The target was the transcriptional regulator WhiB, with the sequence: MENWRDHAMCRDEDPDLFFPIGNTGPALVQTEQAKAICHRCPVQTRCLEWAMDTGQAIGVWGGTSEAERRSLQRRRARAGRTPG

The starting nanobody, numbered sequentially along its chain, was: QVQLVESGGALVQPGGSLRLSCAASGFTISTASMRWYRQAPGKEREWVAAIRPSNGDTTYEDSVKGRFTISRDDARNTVYLQMNSLKPEDTAVYYCAAVFARGHFLFLDGGPSAHWGQGTQVTVSS

Backbone model:
């Protein structure tokens, strides 16, 4: 299987861009900037699935914030699917 | 491989000071965003401070600004957190983290983008 990481659009970006700090205005702008890159990323779906399956606690992954992934995990569990 | 070992946590009185250390091995700390997080009982882990790769710019969570200082000693491959004017609200397990660019070989080879130490307990109580 091809390594999805090799196709990610975020590879050459500043590492801090995808790990916003805090809930303030600048951090929210940073989060939206990172998401915009993810929305153009050819492996966005694989990235999100990986982040969900591995429990990434911090960072923007696959176009989602930390809070959004916590919500997605709760929805996943409530739907009755066997977790990973 | 990548290891982060925190030390320096202790019991201190309010108003006291502590210096935490994070000894890194398996990578050069100037190539990663080095960060401190903390987790109080029953709460989510929260970010405290960060020092950027290469240029060394620092950032802090608002409640610790002016009291905490993150620094980096590249020769010793060690990150520090100087904590002054400690408050009971600072009581937590403090974790060192290394965050790599997503083009970094440690991530491309299938490793995690964020690496964590085991934590060191800081307790501020009279």
């Amino acid at each position: 299987m091809e390594n999805w990481r090799d196709h990610a659009m975020c590879r050459d970006e500043d590492p801090d861009l995808f790990f916003p700090i805090g809930n303030t205005g600048p951090a929210l702008v940073q989060t939206e900037q990172a998401k915009a890159i993810c929305h153009r990323c050819p492996v966005q779906t694989r990235c999100l699935e990986w982040a969900m399956d591995t429990g990434q606690a911090i960072g923007v992954w696959g176009g989602t914030s930390e809070a959004e992934r916590r919500s997605l995990q709760r929805r996943r569990a409530r739907a009755g699917r066997t977790p990973g | 491989q990548v290891q982060l070992v925190e030390s320096g946590g202790a019991l201190v009185q309010p108003g006291g000071s502590l210096r935490l250390s994070c000894a890194a091995s398996g990578f050069t700390i100037s190539t990663a965003s080095m960060r401190w997080y903390r987790q109080a009982p029953g709460k989510e882990r929260e970010w405290v401070a960060a020092i950027r790769p290469s240029n060394g710019d620092t950032t802090y969570e608002d409640s610790v600004k002016g009291r905490f200082t993150i620094s980096r000693d590249d020769a010793r491959n060690t990150v520090y957190l100087q904590m002054n004017s400690l408050k009971p609200e600072d009581t937590a397990v403090y974790y060192c983290a290394a965050v790599f660019a997503r083009g970094h070989f440690l991530f491309l080879d299938g490793g995690p983008s964020a690496h964590w130490g085991q934590g060191t307990q800081v307790t501020v109580s009279s």

Every structure and outcome described here was predicted by computation, and none was measured.

The first mutant combined V99F, R102P and S113A in CDR3. Val99 had rested on target Phe19 and Ser113 on target Trp61, while Arg102 had touched target Cys10, Phe18 and Trp61 and hydrogen-bonded to the Val60 backbone. The mutant was a better predicted binder and became the current lead. In a shifted pose, Phe99 reached target Phe19 and Ile58, Pro102 lay against target Cys10, Phe18, Phe19 and Trp61, and Ala113 added contact with target Phe19 and a backbone hydrogen bond to Gln56. Less polar side chains probably suited this aromatic surface, though no single mutation could be credited.

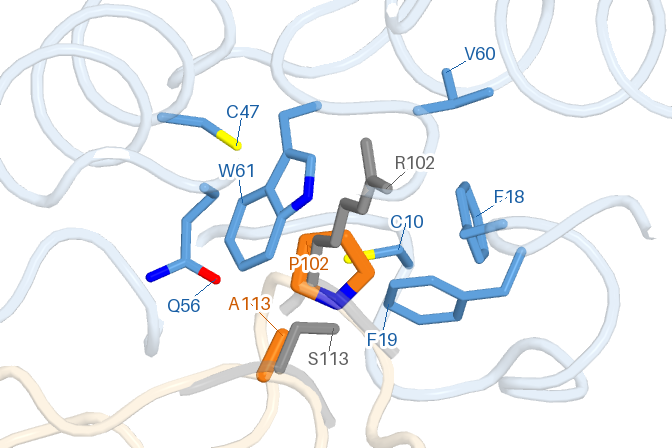
R102P and S113A near target Phe18, Phe19 and Trp61, with the old binder laid onto the new pose (old side chains gray, new ones orange, target residues blue). Throughout, dashed lines are the polar contacts of just the one model drawn; the text goes by what most predictions agree on, which may be fewer bonds.

Next came P53A in CDR2, with F100G and P102G. Pro53 had touched target Asp14 and Pro15, Phe100 had grazed target Pro15 and Phe19, and Pro102 had occupied the aromatic surface. Predicted binding was weaker, so the current lead stayed. The pose moved, Ala53 formed a backbone hydrogen bond to target Asp16, and Gly102 had no lasting contact. Two new glycines may have left CDR3 too flexible.

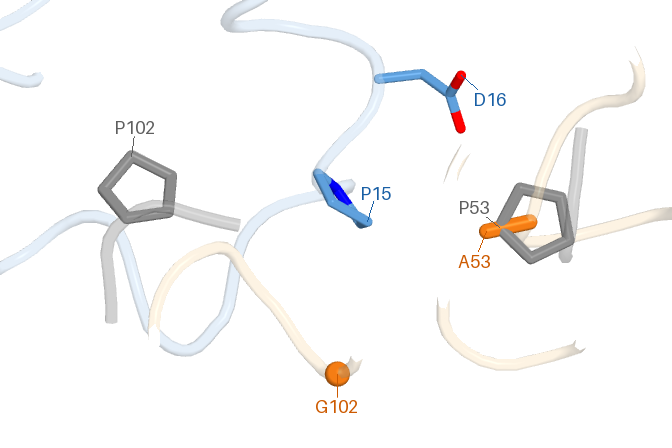
P102G and P53A with target Pro15 and Asp16, the old binder laid onto the new pose.

R35I was paired with G110W. Arg35, in CDR1, had formed a salt bridge with target Asp16, hydrogen-bonded to the Phe19 backbone and leaned on Phe19 and Ile21, whereas Gly110 in CDR3 had only skimmed target Trp50 and Thr54. This was a far poorer predicted binder. It could not be placed reliably on the target. Isoleucine cannot supply arginine's polar bonds, but the bulky tryptophan might also have interfered.

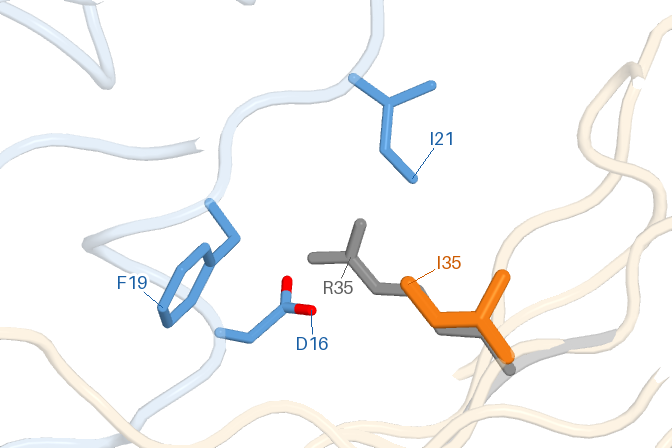
R35I laid onto the earlier pose, beside target Asp16, Phe19 and Ile21.

S33P replaced a CDR1 serine that had touched and hydrogen-bonded to target Asp16. Predicted binding was stronger, and the mutant became the current lead. Pro33 nestled against target Pro15 and Asp16, while binder His104 gained contact with target Arg11 and hydrogen bonds to the Cys10 and Glu13 backbones. The ring's nonpolar surface and rigidity apparently outweighed the lost hydroxyl.

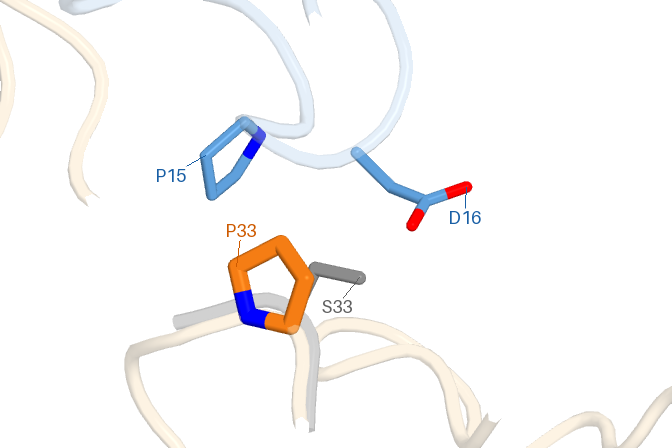
S33P beside target Pro15 and Asp16.

R35K exchanged the binder arginine that engaged target Asp16, Phe19 and Ile21 for another positive residue. The result was much weaker predicted binding. Lys35 kept the hydrogen bond to the target Phe19 backbone and the contact with Ile21, but lost the salt bridge and the packing against Phe19. Charge alone seemed insufficient, probably because arginine's broad, flat guanidinium group can serve several partners at once.

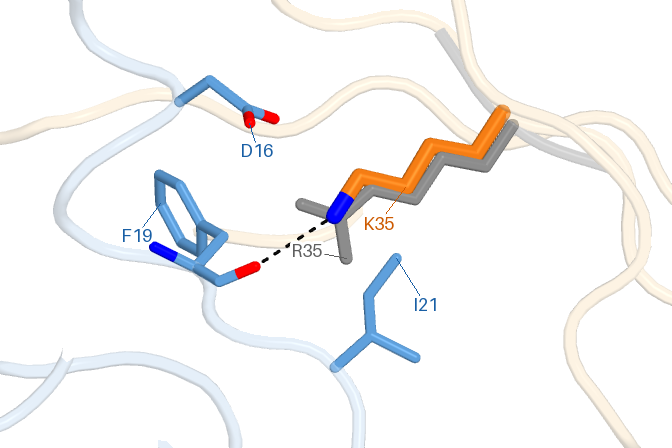
R35K beside target Asp16, Phe19 and Ile21.

Another mutant carried R52F, F99N and P102Q. Arg52 in CDR2 had formed a salt bridge with target Asp16, Phe99 had covered target Phe19 and Ile58, and Pro102 had by then settled against target Cys10, Cys47 and Trp61. Predicted binding was far weaker. No dependable pose emerged, so the removal of a charge and the loss of two nonpolar side chains were all plausible causes.

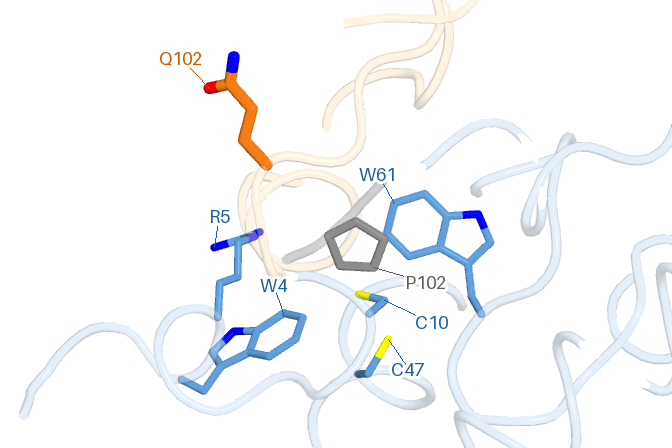
P102Q laid onto the earlier pose, near target Cys10, Cys47 and Trp61.

P33S, F100G and P102G were then made together. Pro33 had touched target Pro15 and Asp16, Phe100 had brushed target Phe19 and Trp61, and Pro102 had met target Cys10, Cys47 and Trp61. The mutant was a much poorer predicted binder. Its position on the target was uncertain, but giving up two prolines and adding two glycines may have loosened the binding loops.

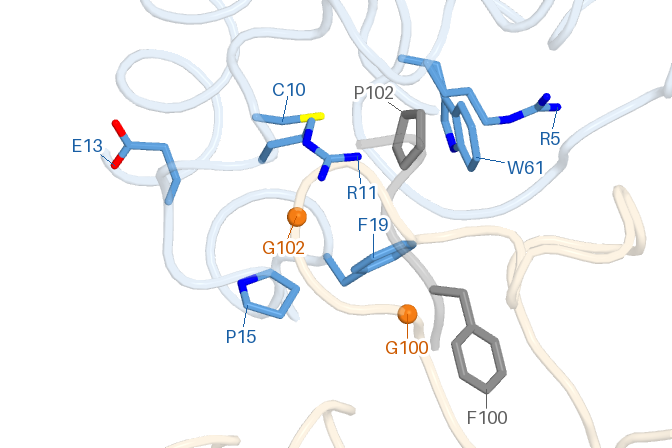
P102G and F100G laid onto the earlier pose, near target Cys10, Pro15, Phe19 and Trp61.

P102A changed only the CDR3 proline lying against target Cys10, Cys47 and Trp61. It gave a better predicted binder, which became the current lead. Ala102 touched target Trp4 and Trp61, binder Ala101 gained target Phe18, and binder Phe105 gained target Arg5 and Trp50. A methyl group probably preserved nonpolar contact that glycine could not offer, while letting the loop settle more freely than proline did.

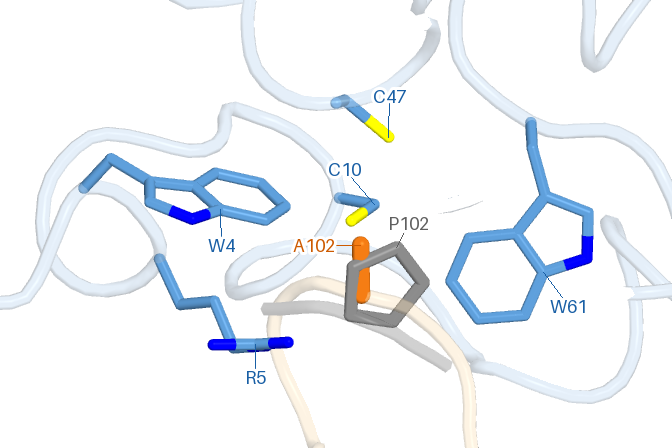
P102A among target Trp4, Cys10, Cys47 and Trp61.

R35Y put an aromatic ring where the binder's arginine had engaged target Asp16, Phe19 and Ile21. Predicted binding became far weaker. Tyr35 retained only target Ile21, and CDR2 lost interactions with target Asp14. Like lysine, tyrosine apparently could not reproduce arginine's combination of polar bonds and packing.

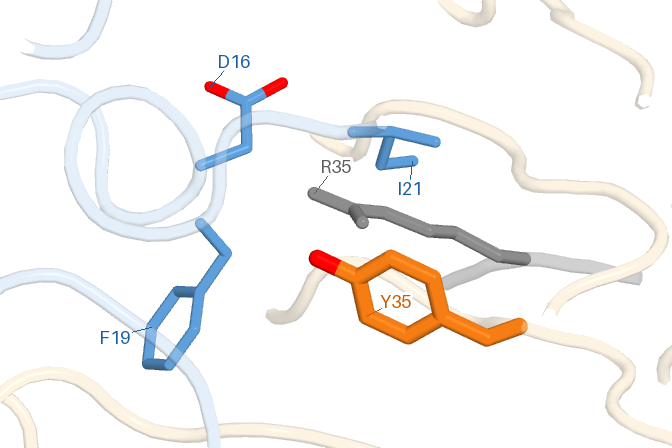
R35Y beside target Asp16, Phe19 and Ile21.

R52K came with G103E. Arg52 had formed salt bridges with target Asp14 and Asp16, and the backbone of Gly103 in CDR3 had hydrogen-bonded to target Arg11. The pair made a far poorer predicted binder. Lys52 touched target Asp16 but made neither salt bridge, and Glu103 lay against target Arg11 without the hydrogen bond. The lost bridges were a likely cause, although replacing the glycine could also have strained its loop.

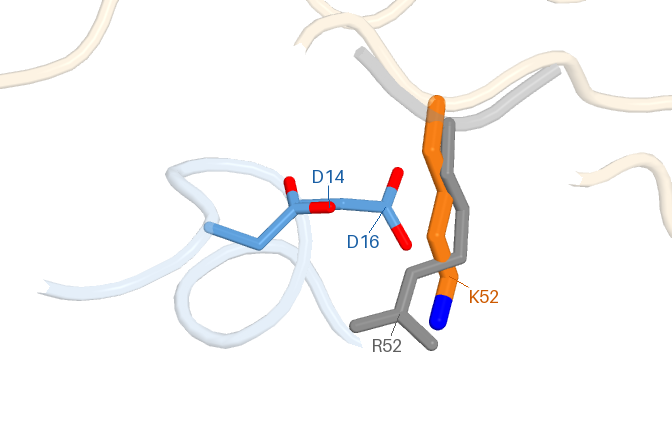
R52K beside target Asp14 and Asp16.

A113V enlarged a CDR3 residue that had touched target Phe19 and Trp61 and made a backbone hydrogen bond to Gln56. Predicted binding was weaker than for the current lead. Val113 contacted target Trp50, Gln56 and Trp61, but Phe19 and the hydrogen bond were lost. The branched side chain may have pushed the backbone away from its partner.

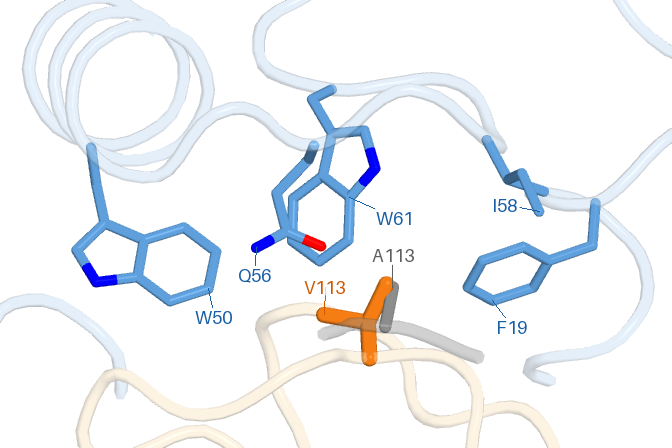
A113V among target Phe19, Trp50, Gln56 and Trp61.

S54R altered a CDR2 serine whose backbone and side chain had both hydrogen-bonded to target Asp14. Predicted binding was about the same, and the mutation was not kept. Arg54 lay along target Glu13 and Asp14, where added contact with an acidic surface perhaps offset the missing hydrogen bonds.

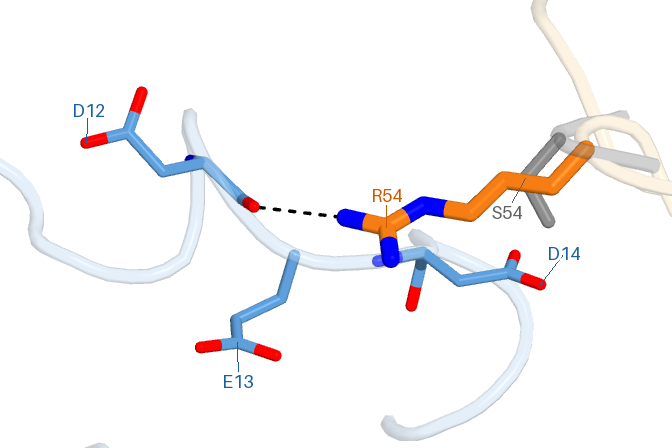
S54R near target Asp12, Glu13 and Asp14.

P33S was next combined with F100Y. Pro33 had sat against target Pro15 and Asp16, while Phe100 had scarcely reached target Phe19 and Trp61. This mutant was a much poorer predicted binder. Ser33 regained its hydrogen bond to target Asp16, Tyr100 remained peripheral, and binder Ala113 lost target Phe19. The result agreed with the earlier preference for proline, though the tyrosine may have contributed.

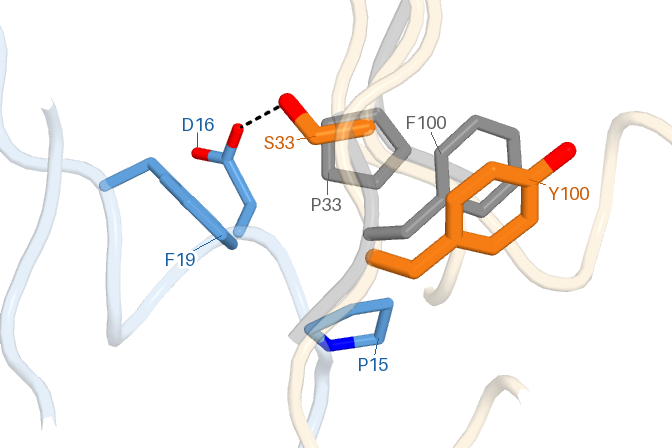
P33S and F100Y with target Pro15, Asp16 and Phe19.

A114S added a hydroxyl to a CDR3 residue that had only grazed target Ile58. Predicted binding was essentially unchanged, and the current lead stayed. Ser114 made the same glancing contact, which presumably gave its hydroxyl little to do.

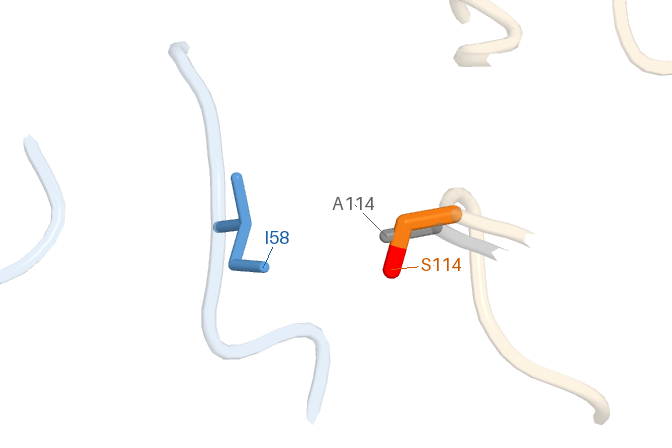
A114S beside target Ile58.

A114S was then tried with P112N, also in CDR3. Ala114 had been in marginal contact with target Ile58, as had Pro112 with target Gln56. Together they gave stronger predicted binding, and both entered the current lead. The new residues still only brushed the target, and binder Ala113 lost target Phe19, so the contacts did not explain the gain. Since A114S alone had been neutral, P112N or the pairing was implicated, perhaps through a relaxed backbone.

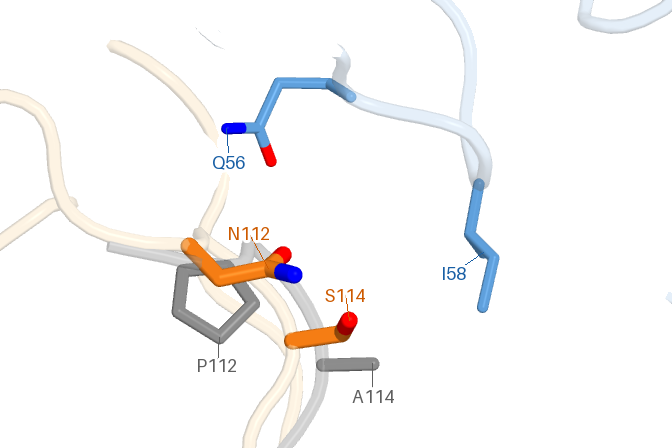
A114S and P112N near target Gln56 and Ile58.

P53T replaced the CDR2 proline resting on target Asp14 and Pro15. The mutant was a comparable predicted binder and was not carried forward. Thr53 kept target Pro15 and hydrogen-bonded to Asp16 through both backbone and side chain. Those bonds may have balanced losses elsewhere, which included the salt bridge from binder Arg35 to the same aspartate.

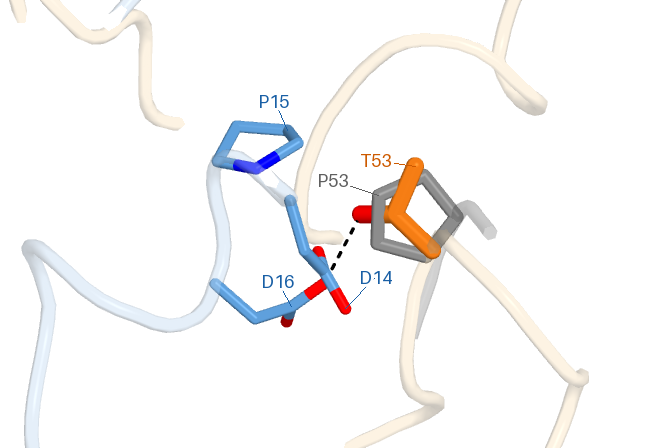
P53T beside target Asp14, Pro15 and Asp16.

F105N exchanged a CDR3 ring that had leaned on target Arg5 for a small amide. Predicted binding hardly moved, and phenylalanine was retained. Asn105 made only faint contact with target Arg5 and Trp50, suggesting that the ring's packing had contributed little.

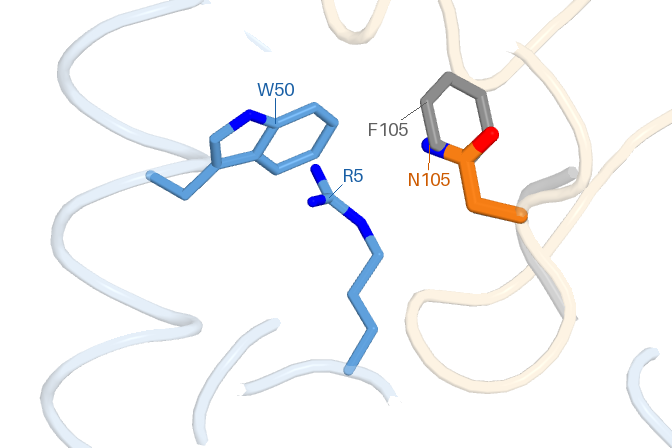
F105N near target Arg5 and Trp50.

A101W placed a large ring where a CDR3 alanine had touched target Pro15 and Phe18. It yielded a poorer predicted binder. Trp101 kept those partners, added target Cys10 and Phe19, and hydrogen-bonded to the Cys10 backbone, but binder Pro53 and Ser54 lost contacts with target Asp14. The extra bulk may have gained local contact at the expense of the fit of CDR2.

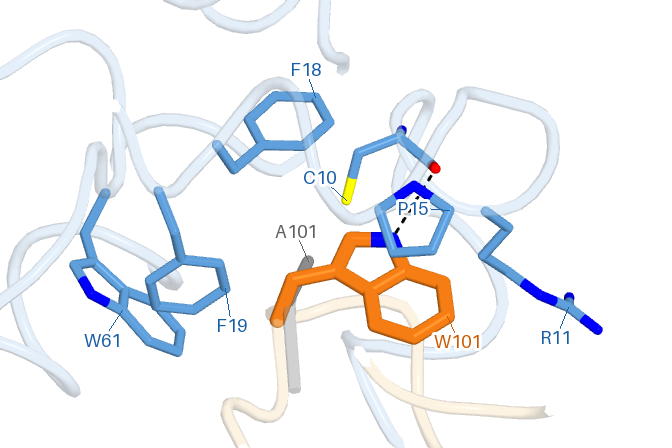
A101W among target Cys10, Pro15, Phe18 and Phe19.

The best design overall carried S33P, V99F, R102A, P112N, S113A and A114S. It was a far better predicted binder than the starting nanobody and had a confidently modelled interface. Its sequence was: QVQLVESGGALVQPGGSLRLSCAASGFTISTAPMRWYRQAPGKEREWVAAIRPSNGDTTYEDSVKGRFTISRDDARNTVYLQMNSLKPEDTAVYYCAAFFAAGHFLFLDGGNASHWGQGTQVTVSS

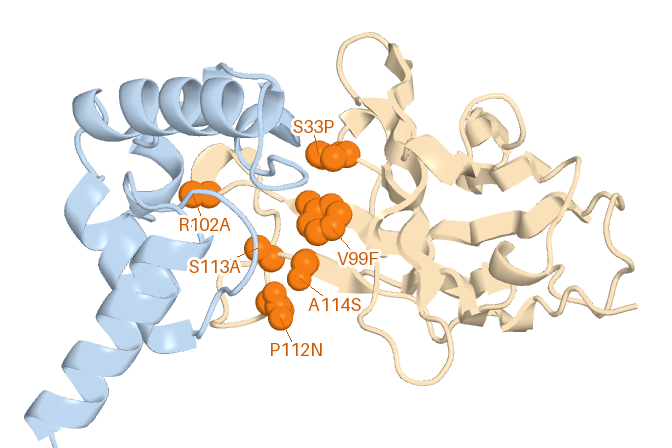
The final complex, with the target pale blue, the binder pale orange and side chains that differ from the start as orange spheres.

The predictions favored arginines at binder positions 35 and 52, facing the target's acidic Asp14 and Asp16. The evidence was clearest for Arg35, which also engaged target Phe19 and Ile21, since Arg52 was changed only alongside other residues. Nearby, they favored proline at position 33, against target Pro15. On the target's nonpolar surface of Trp4, Phe18, Phe19, Ile58 and Trp61, the preferred design placed Phe99, never tested alone, and compact alanines at 101, 102 and 113. Binder Asn112 with Ser114 helped despite little contact, while positions 53, 54 and 105 each tolerated a substitution. The changes to avoid were replacing either arginine, even with lysine, adding bulk at 101 or 113, and putting glycines at 100 and 102 together.